Side-chain replacements in a minibinder against an NlpC/P60 domain-containing protein

The target was an NlpC/P60 domain-containing protein from Halarcobacter anaerophilus.

Target sequence, possibly a single domain of the protein: MDFYNKWKGVKYKFGGDDRKGIDCSAFTQKVFKEKFDLDIPRTTRTQVKIGTTVKKSELELGDLIFFKTGRVDRHVGIYIGEGKFMHASIKGVKVTKLNKPFYKKAYWTSKRVIDQNPPYIASTTGI

Starting minibinder sequence: SKEELLRKIRISIGIIIAFADELAATVARYNNARKKDKAELQGQIDFALEEKNELVAKLEELKAQ

In silico complex, binder last:
Amino acid sequence: MDFYNKWKGVKYKFGGDDRKGIDCSAFTQKVFKEKFDLDIPRTTRTQVKIGTTVKKSELELGDLIFFKTGRVDRHVGIYIGEGKFMHASIKGVKVTKLNKPFYKKAYWTSKRVIDQNPPYIASTTGI
Amino acid sequence: SKEELLRKIRISIGIIIAFADELAATVARYNNARKKDKAELQGQIDFALEEKNELVAKLEELKAQ
Repeated sequence: MDFYNKWKGVKYKFGGDDRKGIDCSAFTQKVFKEKFDLDIPRTTRTQVKIGTTVKKSELELGDLIFFKTGRVDRHVGIYIGEGKFMHASIKGVKVTKLNKPFYKKAYWTSKRVIDQNPPYIASTTGI
Repeated sequence: SKEELLRKIRISIGIIIAFADELAATVARYNNARKKDKAELQGQIDFALEEKNELVAKLEELKAQ
């Protein structure tokens, strides 16, 4: 039984809000703080403004990938190579292919935040 | 470059650990779930383990460069 499809239906009827873009951006914020010691903004709409814009063809491990998943809904994940990204959904962390039709159409932009030269920590002022 | 390779390795390690932390949380849910719910969680664990193994294999490729 597809657990994702079952939960997806329940969430739609509730119109839940704290488990949408905020949950995905909380996951990226957690990863960046715990694994890379970087403070990034809380929400998807503020995270999309940080770092250096990266072309889709030039994605590298750790780049943030942003999507317009609805008229007002935004989503964010972390590129893990080979056309895949890691992201939090309402049911947990998943790995998804960028070429999956929904995400291919929803693709918005990508940002590189992690670097090995601390003086060039782009627009993240807390680091 | 050598600096860029080291950056990729550092990032890869961080991503693997983050994914492993989330997998451990799913295993904990599995252990506490009722029998009827375990099949769905088992599927999630199996898929996540395959993805983790792929991430580890990628890290080993980076380290070999």

All structures and binding outcomes described here were computed, and none was measured.

Trial 1 made the replacement E22V, and against the starting design the predicted binding was better. On the binder's first helix, Glu22 had rested against target Phe27 and Val93 and formed a salt bridge with target Lys30. Valine kept the Val93 contact and gave up the bridge, which suggests that this nonpolar patch suited a small hydrophobic side chain more than a carboxylate. The variant became the template, meaning the best design so far and the basis for the next trial.

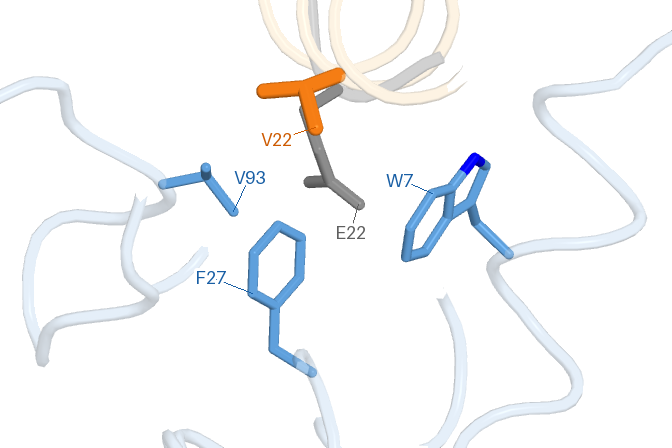
E22V near target Trp7, Phe27 and Val93, with the old binder laid onto the new pose, the old side chain gray, the new one orange and target residues blue. Throughout, dashed lines are the polar contacts of just the one model drawn; the discussion ignores those that don't recur across predictions.

In trial 2, with the K58E variant, predicted binding deteriorated. Lys58 on the binder's second helix had formed a salt bridge with Glu82 in a target loop. Glutamate put like charges side by side, the likely cause of the loss, and a new bridge from binder Arg10 to target Asp115 did not make up for it. The template kept Lys58.

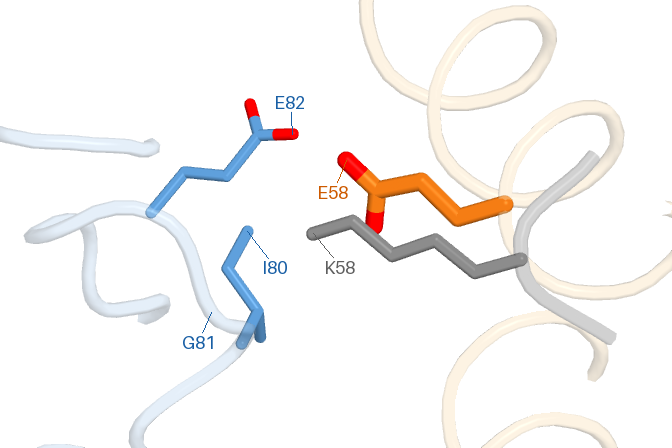
K58E with target Ile80, Gly81 and Glu82.

Following F19V in trial 3, the modelled complex showed greatly improved binding. Phe19 on the first helix had lain against target strand residues Met86 and Val95, whereas valine met target Ile80. Binder Ala18 now reached target Met86, binder Ile15 traded target Leu61 for Gly62, and binder Arg10 paired with target Asp115. Binder Glu51 lost its contact with target Val95, and binder Glu54 its bridge to target Lys84. Removing the bulky ring may have let the helix settle more snugly. F19V was carried forward.

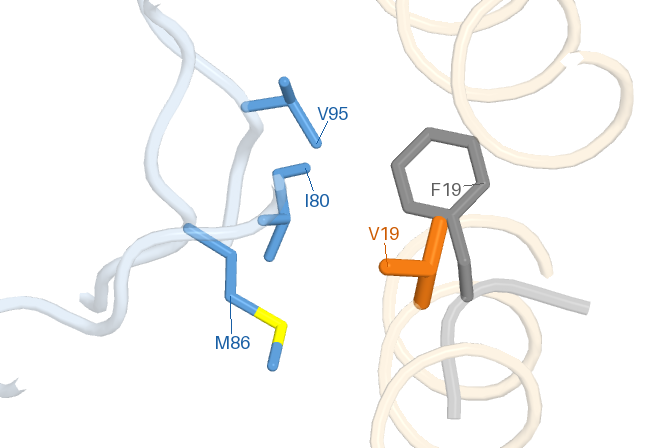
F19V with target Ile80, Met86 and Val95.

Once R7Q and R29P were introduced in trial 4, binding was expected to fall far below the template's. Both sites lay on the first helix. Binder Arg7 had paired with target Glu60 and touched Asp115, while binder Arg29 had hydrogen-bonded to the backbone of target Lys91 and Val93. Glutamine lacks the charge, and proline cannot donate those bonds and tends to disrupt helices. The variant could not be placed reliably, and either change might have been responsible. Neither was kept.

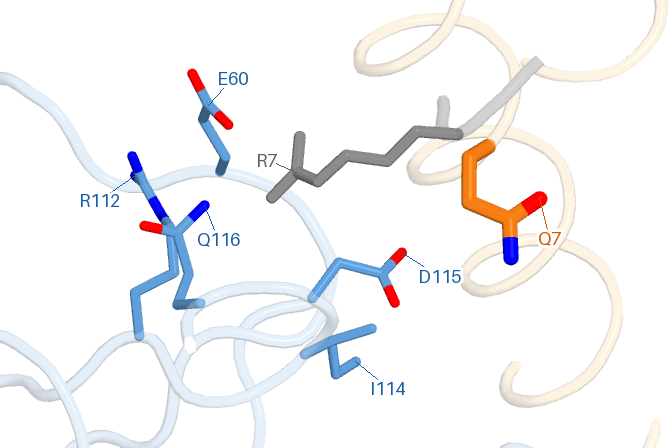
R7Q, with the variant laid onto the earlier pose, beside target Glu60, Arg112, Ile114, Asp115 and Gln116.

Trial 5 combined I11M and L55V, and the predicted consequence for complex formation was a large loss. Binder Ile11 on the first helix had sat against target Leu61 and Ile114, and binder Leu55 had met the same leucine from the second helix. No dependable binding arrangement emerged. A flexible methionine and a shorter valine may have fitted this shared patch poorly, though their effects could not be separated. The template stood.

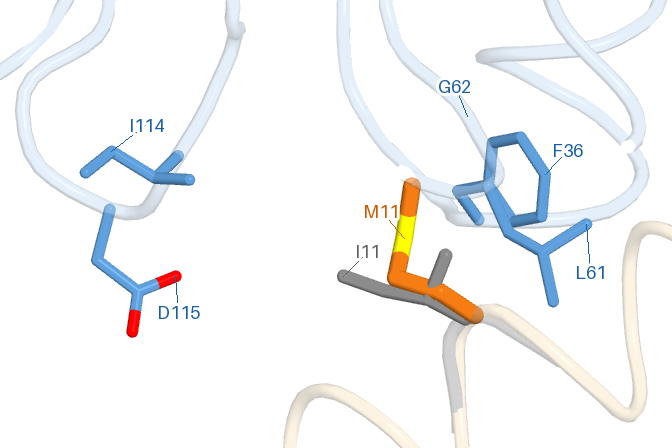
I11M with target Phe36, Leu61, Gly62, Ile114 and Asp115.

With I17S and A48T in trial 6, the binder was predicted to hold the target more tightly. On the first helix, Ile17 had leaned on target Lys35, and serine preserved that contact while adding a hydrogen bond. On the second, Ala48 had only grazed target Val95, and the larger threonine packed against it. A polar partner for the lysine, fuller packing on the strand, or both could explain the gain. Both replacements entered the template.

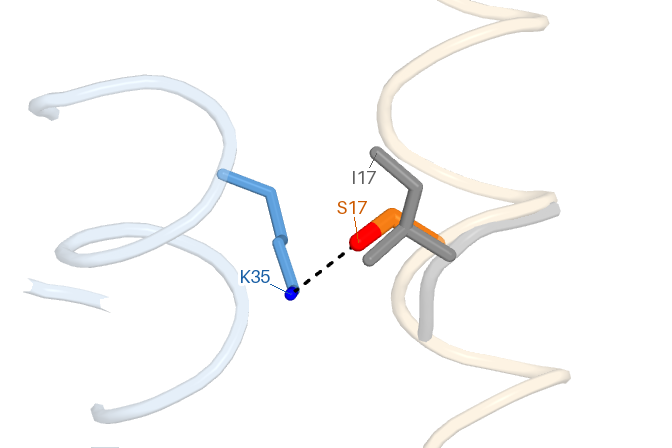
I17S beside target Lys35.

Trial 7 set I15S and E54D against the template, and predicted binding was far worse. Binder Ile15 on the first helix had nestled among target Phe36, Leu61, Gly62 and Ile80, and binder Glu54 on the second had bridged to target Lys84. The binder moved to a different pose, with its Ser15 against target Pro41 and its Asp54 lacking a lasting partner. Loss of the hydrophobic anchor or the acid's shorter reach could have contributed. The pair was dropped.

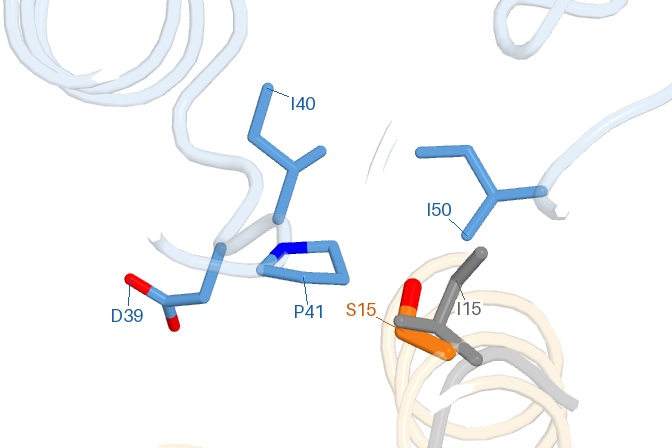
I15S, with the old binder laid onto the new pose, near target Asp39, Ile40, Pro41 and Ile50.

For the variant carrying E3R and Q42K in trial 8, predicted binding persisted essentially unchanged. Neither binder position, 3 on the first helix or 42 on the second, engaged the target consistently before or after. That probably explains why the added positive charge mattered so little. The template was retained.

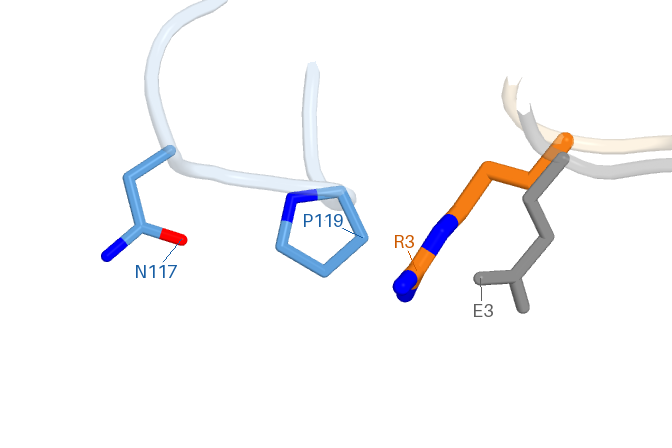
E3R with target Asn117 and Pro119.

Following D21E in trial 9, the modelled complex showed about the same binding. Asp21 on the first helix had formed a salt bridge with target Lys35. The longer glutamate kept it, paired with target Lys6 and touched Trp7, but also approached the target's negatively charged Glu34. Attraction and repulsion may have cancelled, and Asp21 stayed in the template.

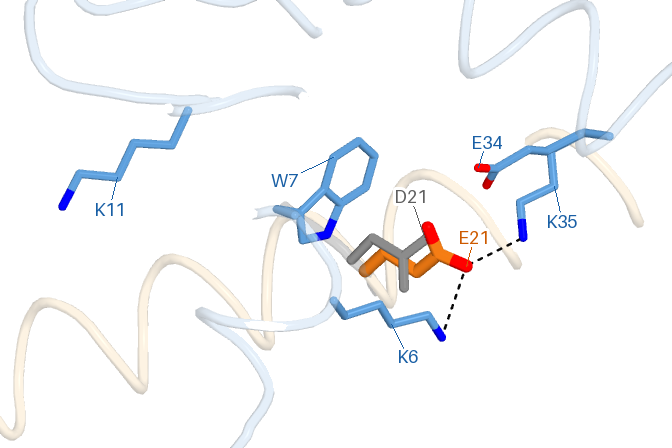
D21E with target Lys6, Trp7, Lys11, Glu34 and Lys35.

Once E3R and R29I were combined in trial 10, binding was expected to decrease sharply. Binder Glu3 had no regular partner, whereas binder Arg29 had lain on target Gly92 and hydrogen-bonded to the backbone of the flanking Lys91 and Val93. An isoleucine side chain cannot make those bonds, and the variant had no trustworthy pose. The result echoed trial 4, although Arg29 was not replaced alone in either case. Both replacements were discarded.

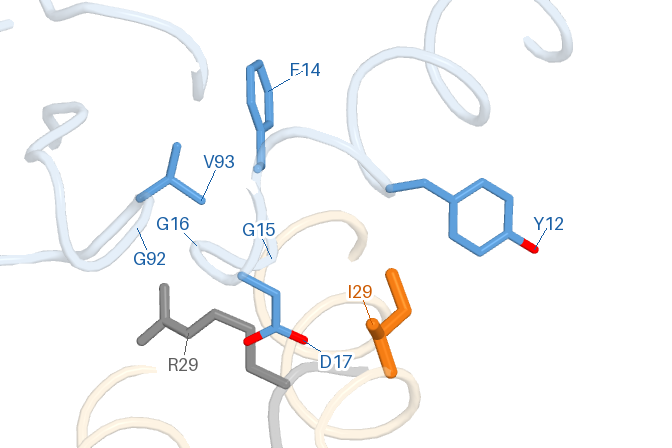
R29I, with the variant laid onto the earlier pose, near target Tyr12, Phe14, Gly15, Gly16, Asp17, Gly92 and Val93.

Trial 11 paired E3R with D21E, which made no real difference to predicted complex formation. Binder Arg3 merely brushed target Ile121. Binder Glu21 again held the bridge to target Lys35 while lying near the like-charged Glu34, so the longer acid seemed to offer no net benefit. The template did not change.

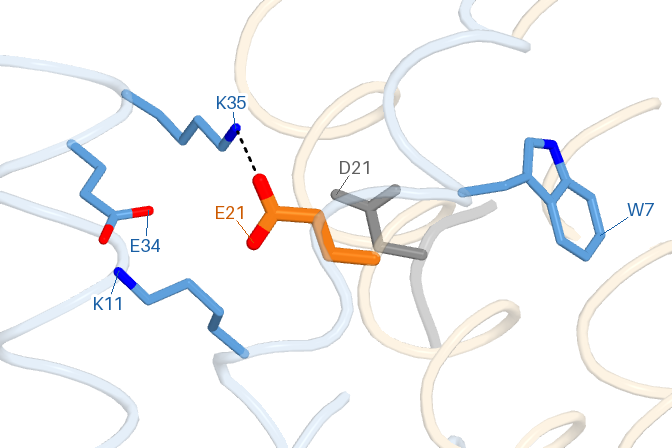
D21E with target Trp7, Lys11, Glu34 and Lys35.

With E3S in trial 12, the binder was predicted to bind much as the template did. Neither glutamate nor serine made a persistent target contact from this site near the start of the first helix, so the charge appeared dispensable. The replacement was not adopted.

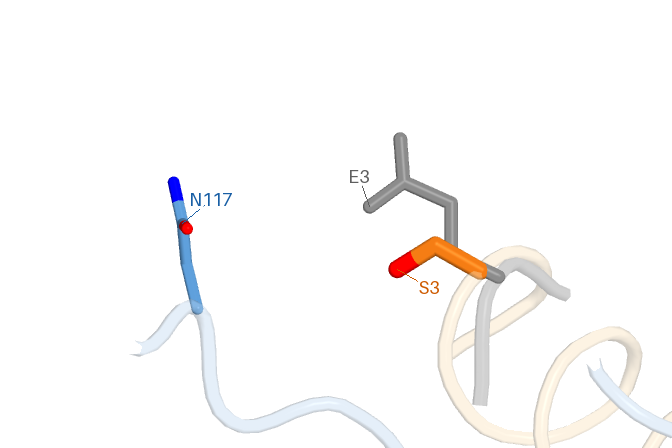
E3S with target Asn117.

Trial 13 compared I15L plus D21L with the template, and the computed outcome was far worse. Leucine branches differently from isoleucine and may have fitted poorly among target Phe36, Leu61, Gly62 and Ile80, where binder Ile15 had sat. At binder position 21 it removed the charge that had paired with target Lys35. The variant yielded no reliable pose, and the loss could not be assigned to either replacement. Neither went forward.

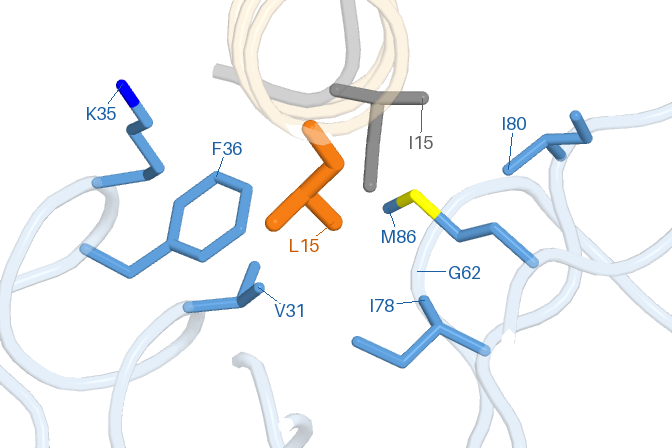
I15L, with the variant laid onto the earlier pose, among target Val31, Lys35, Phe36, Gly62, Ile78, Ile80 and Met86.

For the A25Q variant in trial 14, predicted binding remained about level. Ala25 on the first helix had made only glancing contact with target Val93, while glutamine lay against both Val93 and target Trp7. The cost of ordering a flexible polar side chain may have offset the extra packing. The template kept alanine.

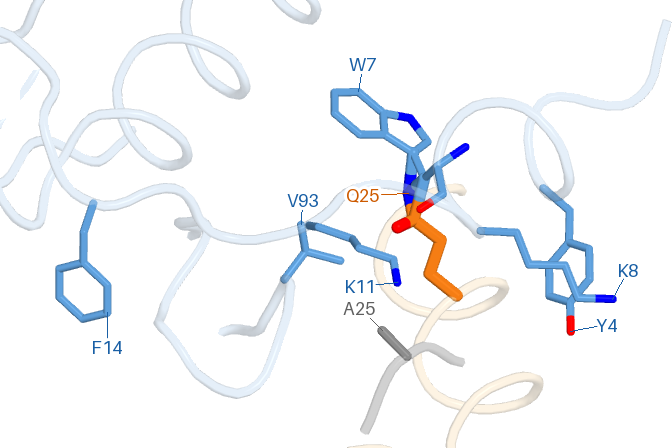
A25Q with target Tyr4, Trp7, Lys8, Lys11, Phe14 and Val93.

Following E54Q and L55I in trial 15, the modelled complex showed essentially unchanged binding. On the second helix, Glu54 had bridged to target Lys84 while sitting near the like charge of target Glu82. Glutamine only skimmed both, perhaps shedding attraction and repulsion together. Binder Ile55 preserved the contact with target Leu61 and added Ile80. The pair was tolerated but not carried forward.

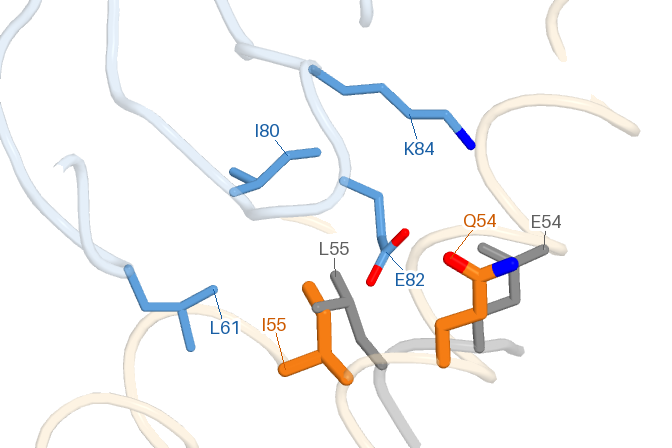
L55I and E54Q with target Leu61, Ile80, Glu82 and Lys84.

Once E3F was made in trial 16, binding was expected to stay level with the template. Where binder Glu3 had lacked a stable contact, phenylalanine reached target Pro118 and Ile121. These lie toward the end of the target chain, and such peripheral packing may have been worth little. Glu3 remained in the template.

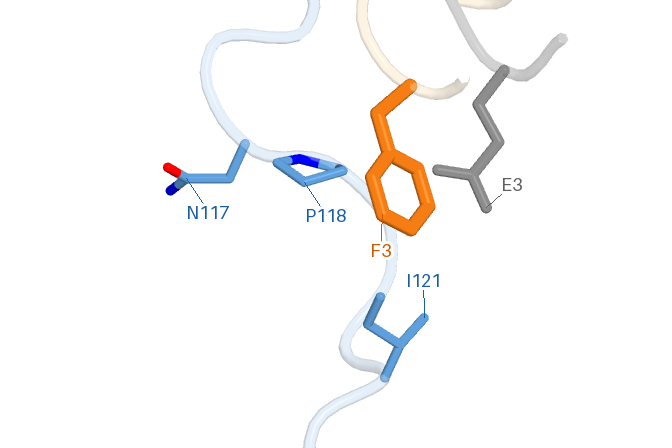
E3F with target Asn117, Pro118 and Ile121.

Trial 17 made S12V, with no appreciable consequence for predicted complex formation. On the first helix, valine turned serine's faint contact with target Leu61 into full packing. Binder Ala24 also met target Tyr4, and binder Arg7 no longer lay close to target Arg112. Binder Lys58 gained contact with target Leu61 but lost its bridge to Glu82, which may have balanced the gains. The template stayed as it was.

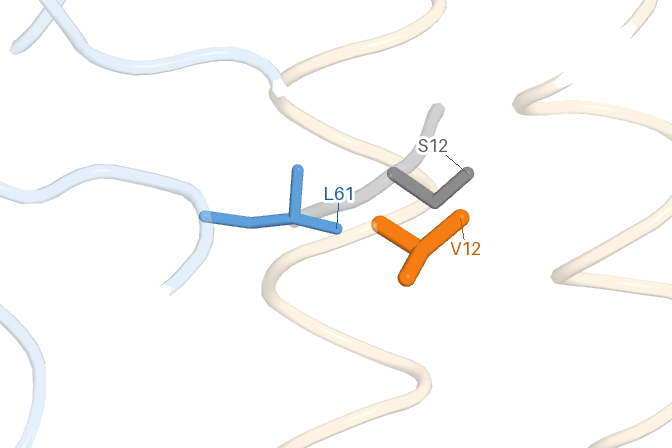
S12V beside target Leu61.

With I11E in trial 18, the binder was predicted to hold the target far more loosely. Ile11 on the first helix had packed against target Leu61 and Ile114. The variant took a different pose, in which glutamate scarcely reached target Leu38, Val113 and Ile114. Burying a charge against nonpolar side chains was probably too costly for the earlier pose to survive. The replacement was rejected.

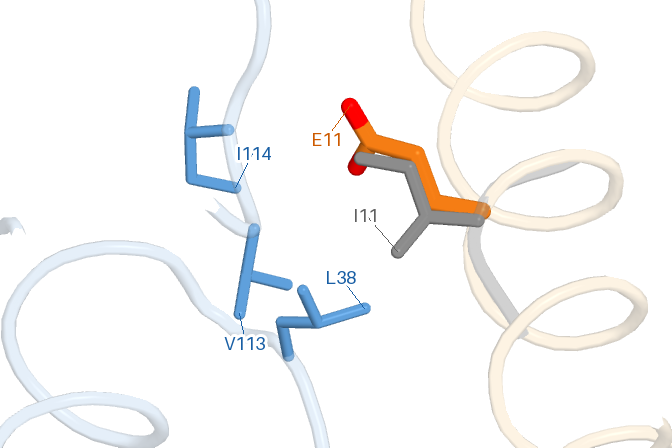
I11E, with the old binder laid onto the new pose, near target Leu38, Val113 and Ile114.

The best design overall was the template from trial 6, carrying I17S, F19V, E22V and A48T. Its predicted binding ranked far above that of the start, and its interface was modelled with confidence.

Final sequence: SKEELLRKIRISIGIISAVADVLAATVARYNNARKKDKAELQGQIDFTLEEKNELVAKLEELKAQ

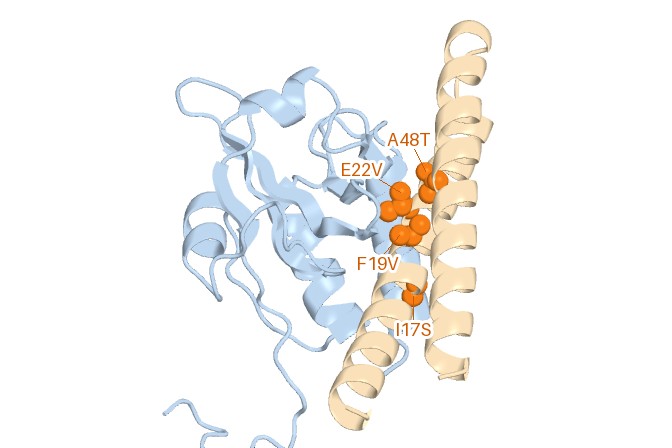
The whole final complex, with the target pale blue, the binder pale orange and the side chains that differ from the start as orange spheres.

The predictions favored a compact hydrophobic face on the binder's first helix. Ile11 covered target Leu61 and Ile114, Ile15 sat among target Phe36, Leu61, Gly62 and Ile80, and Ala18 met target Val31, Lys35 and Met86. Binder Val19 lay on target Ile80, and binder Val22 on target Phe27, Val93 and Lys94. Single replacements gave the firmest guidance, favoring valine over phenylalanine at 19, valine over glutamate at 22 and isoleucine over glutamate at 11. On the second helix, Phe47 and Thr48 covered target Val95, and Leu55 met target Leu61, with isoleucine tolerated at 55 alongside E54Q.

Around that core, the predictions favored complementary polar groups: binder Arg7 by target Glu60, binder Ser17 and either acid at 21 by target Lys35, binder Arg29 on the backbone of target Lys91 and Val93, binder Glu51 by target Lys84, and binder Lys58 by target Glu82. Ser17 and Thr48 were supported only as a pair. The models disfavored an acid at binder position 11 or 58, and every variant that altered position 7, 15 or 29 fared far worse, though always with a second replacement present. Extra contacts from binder positions 3, 12 and 25 brought no predicted gain.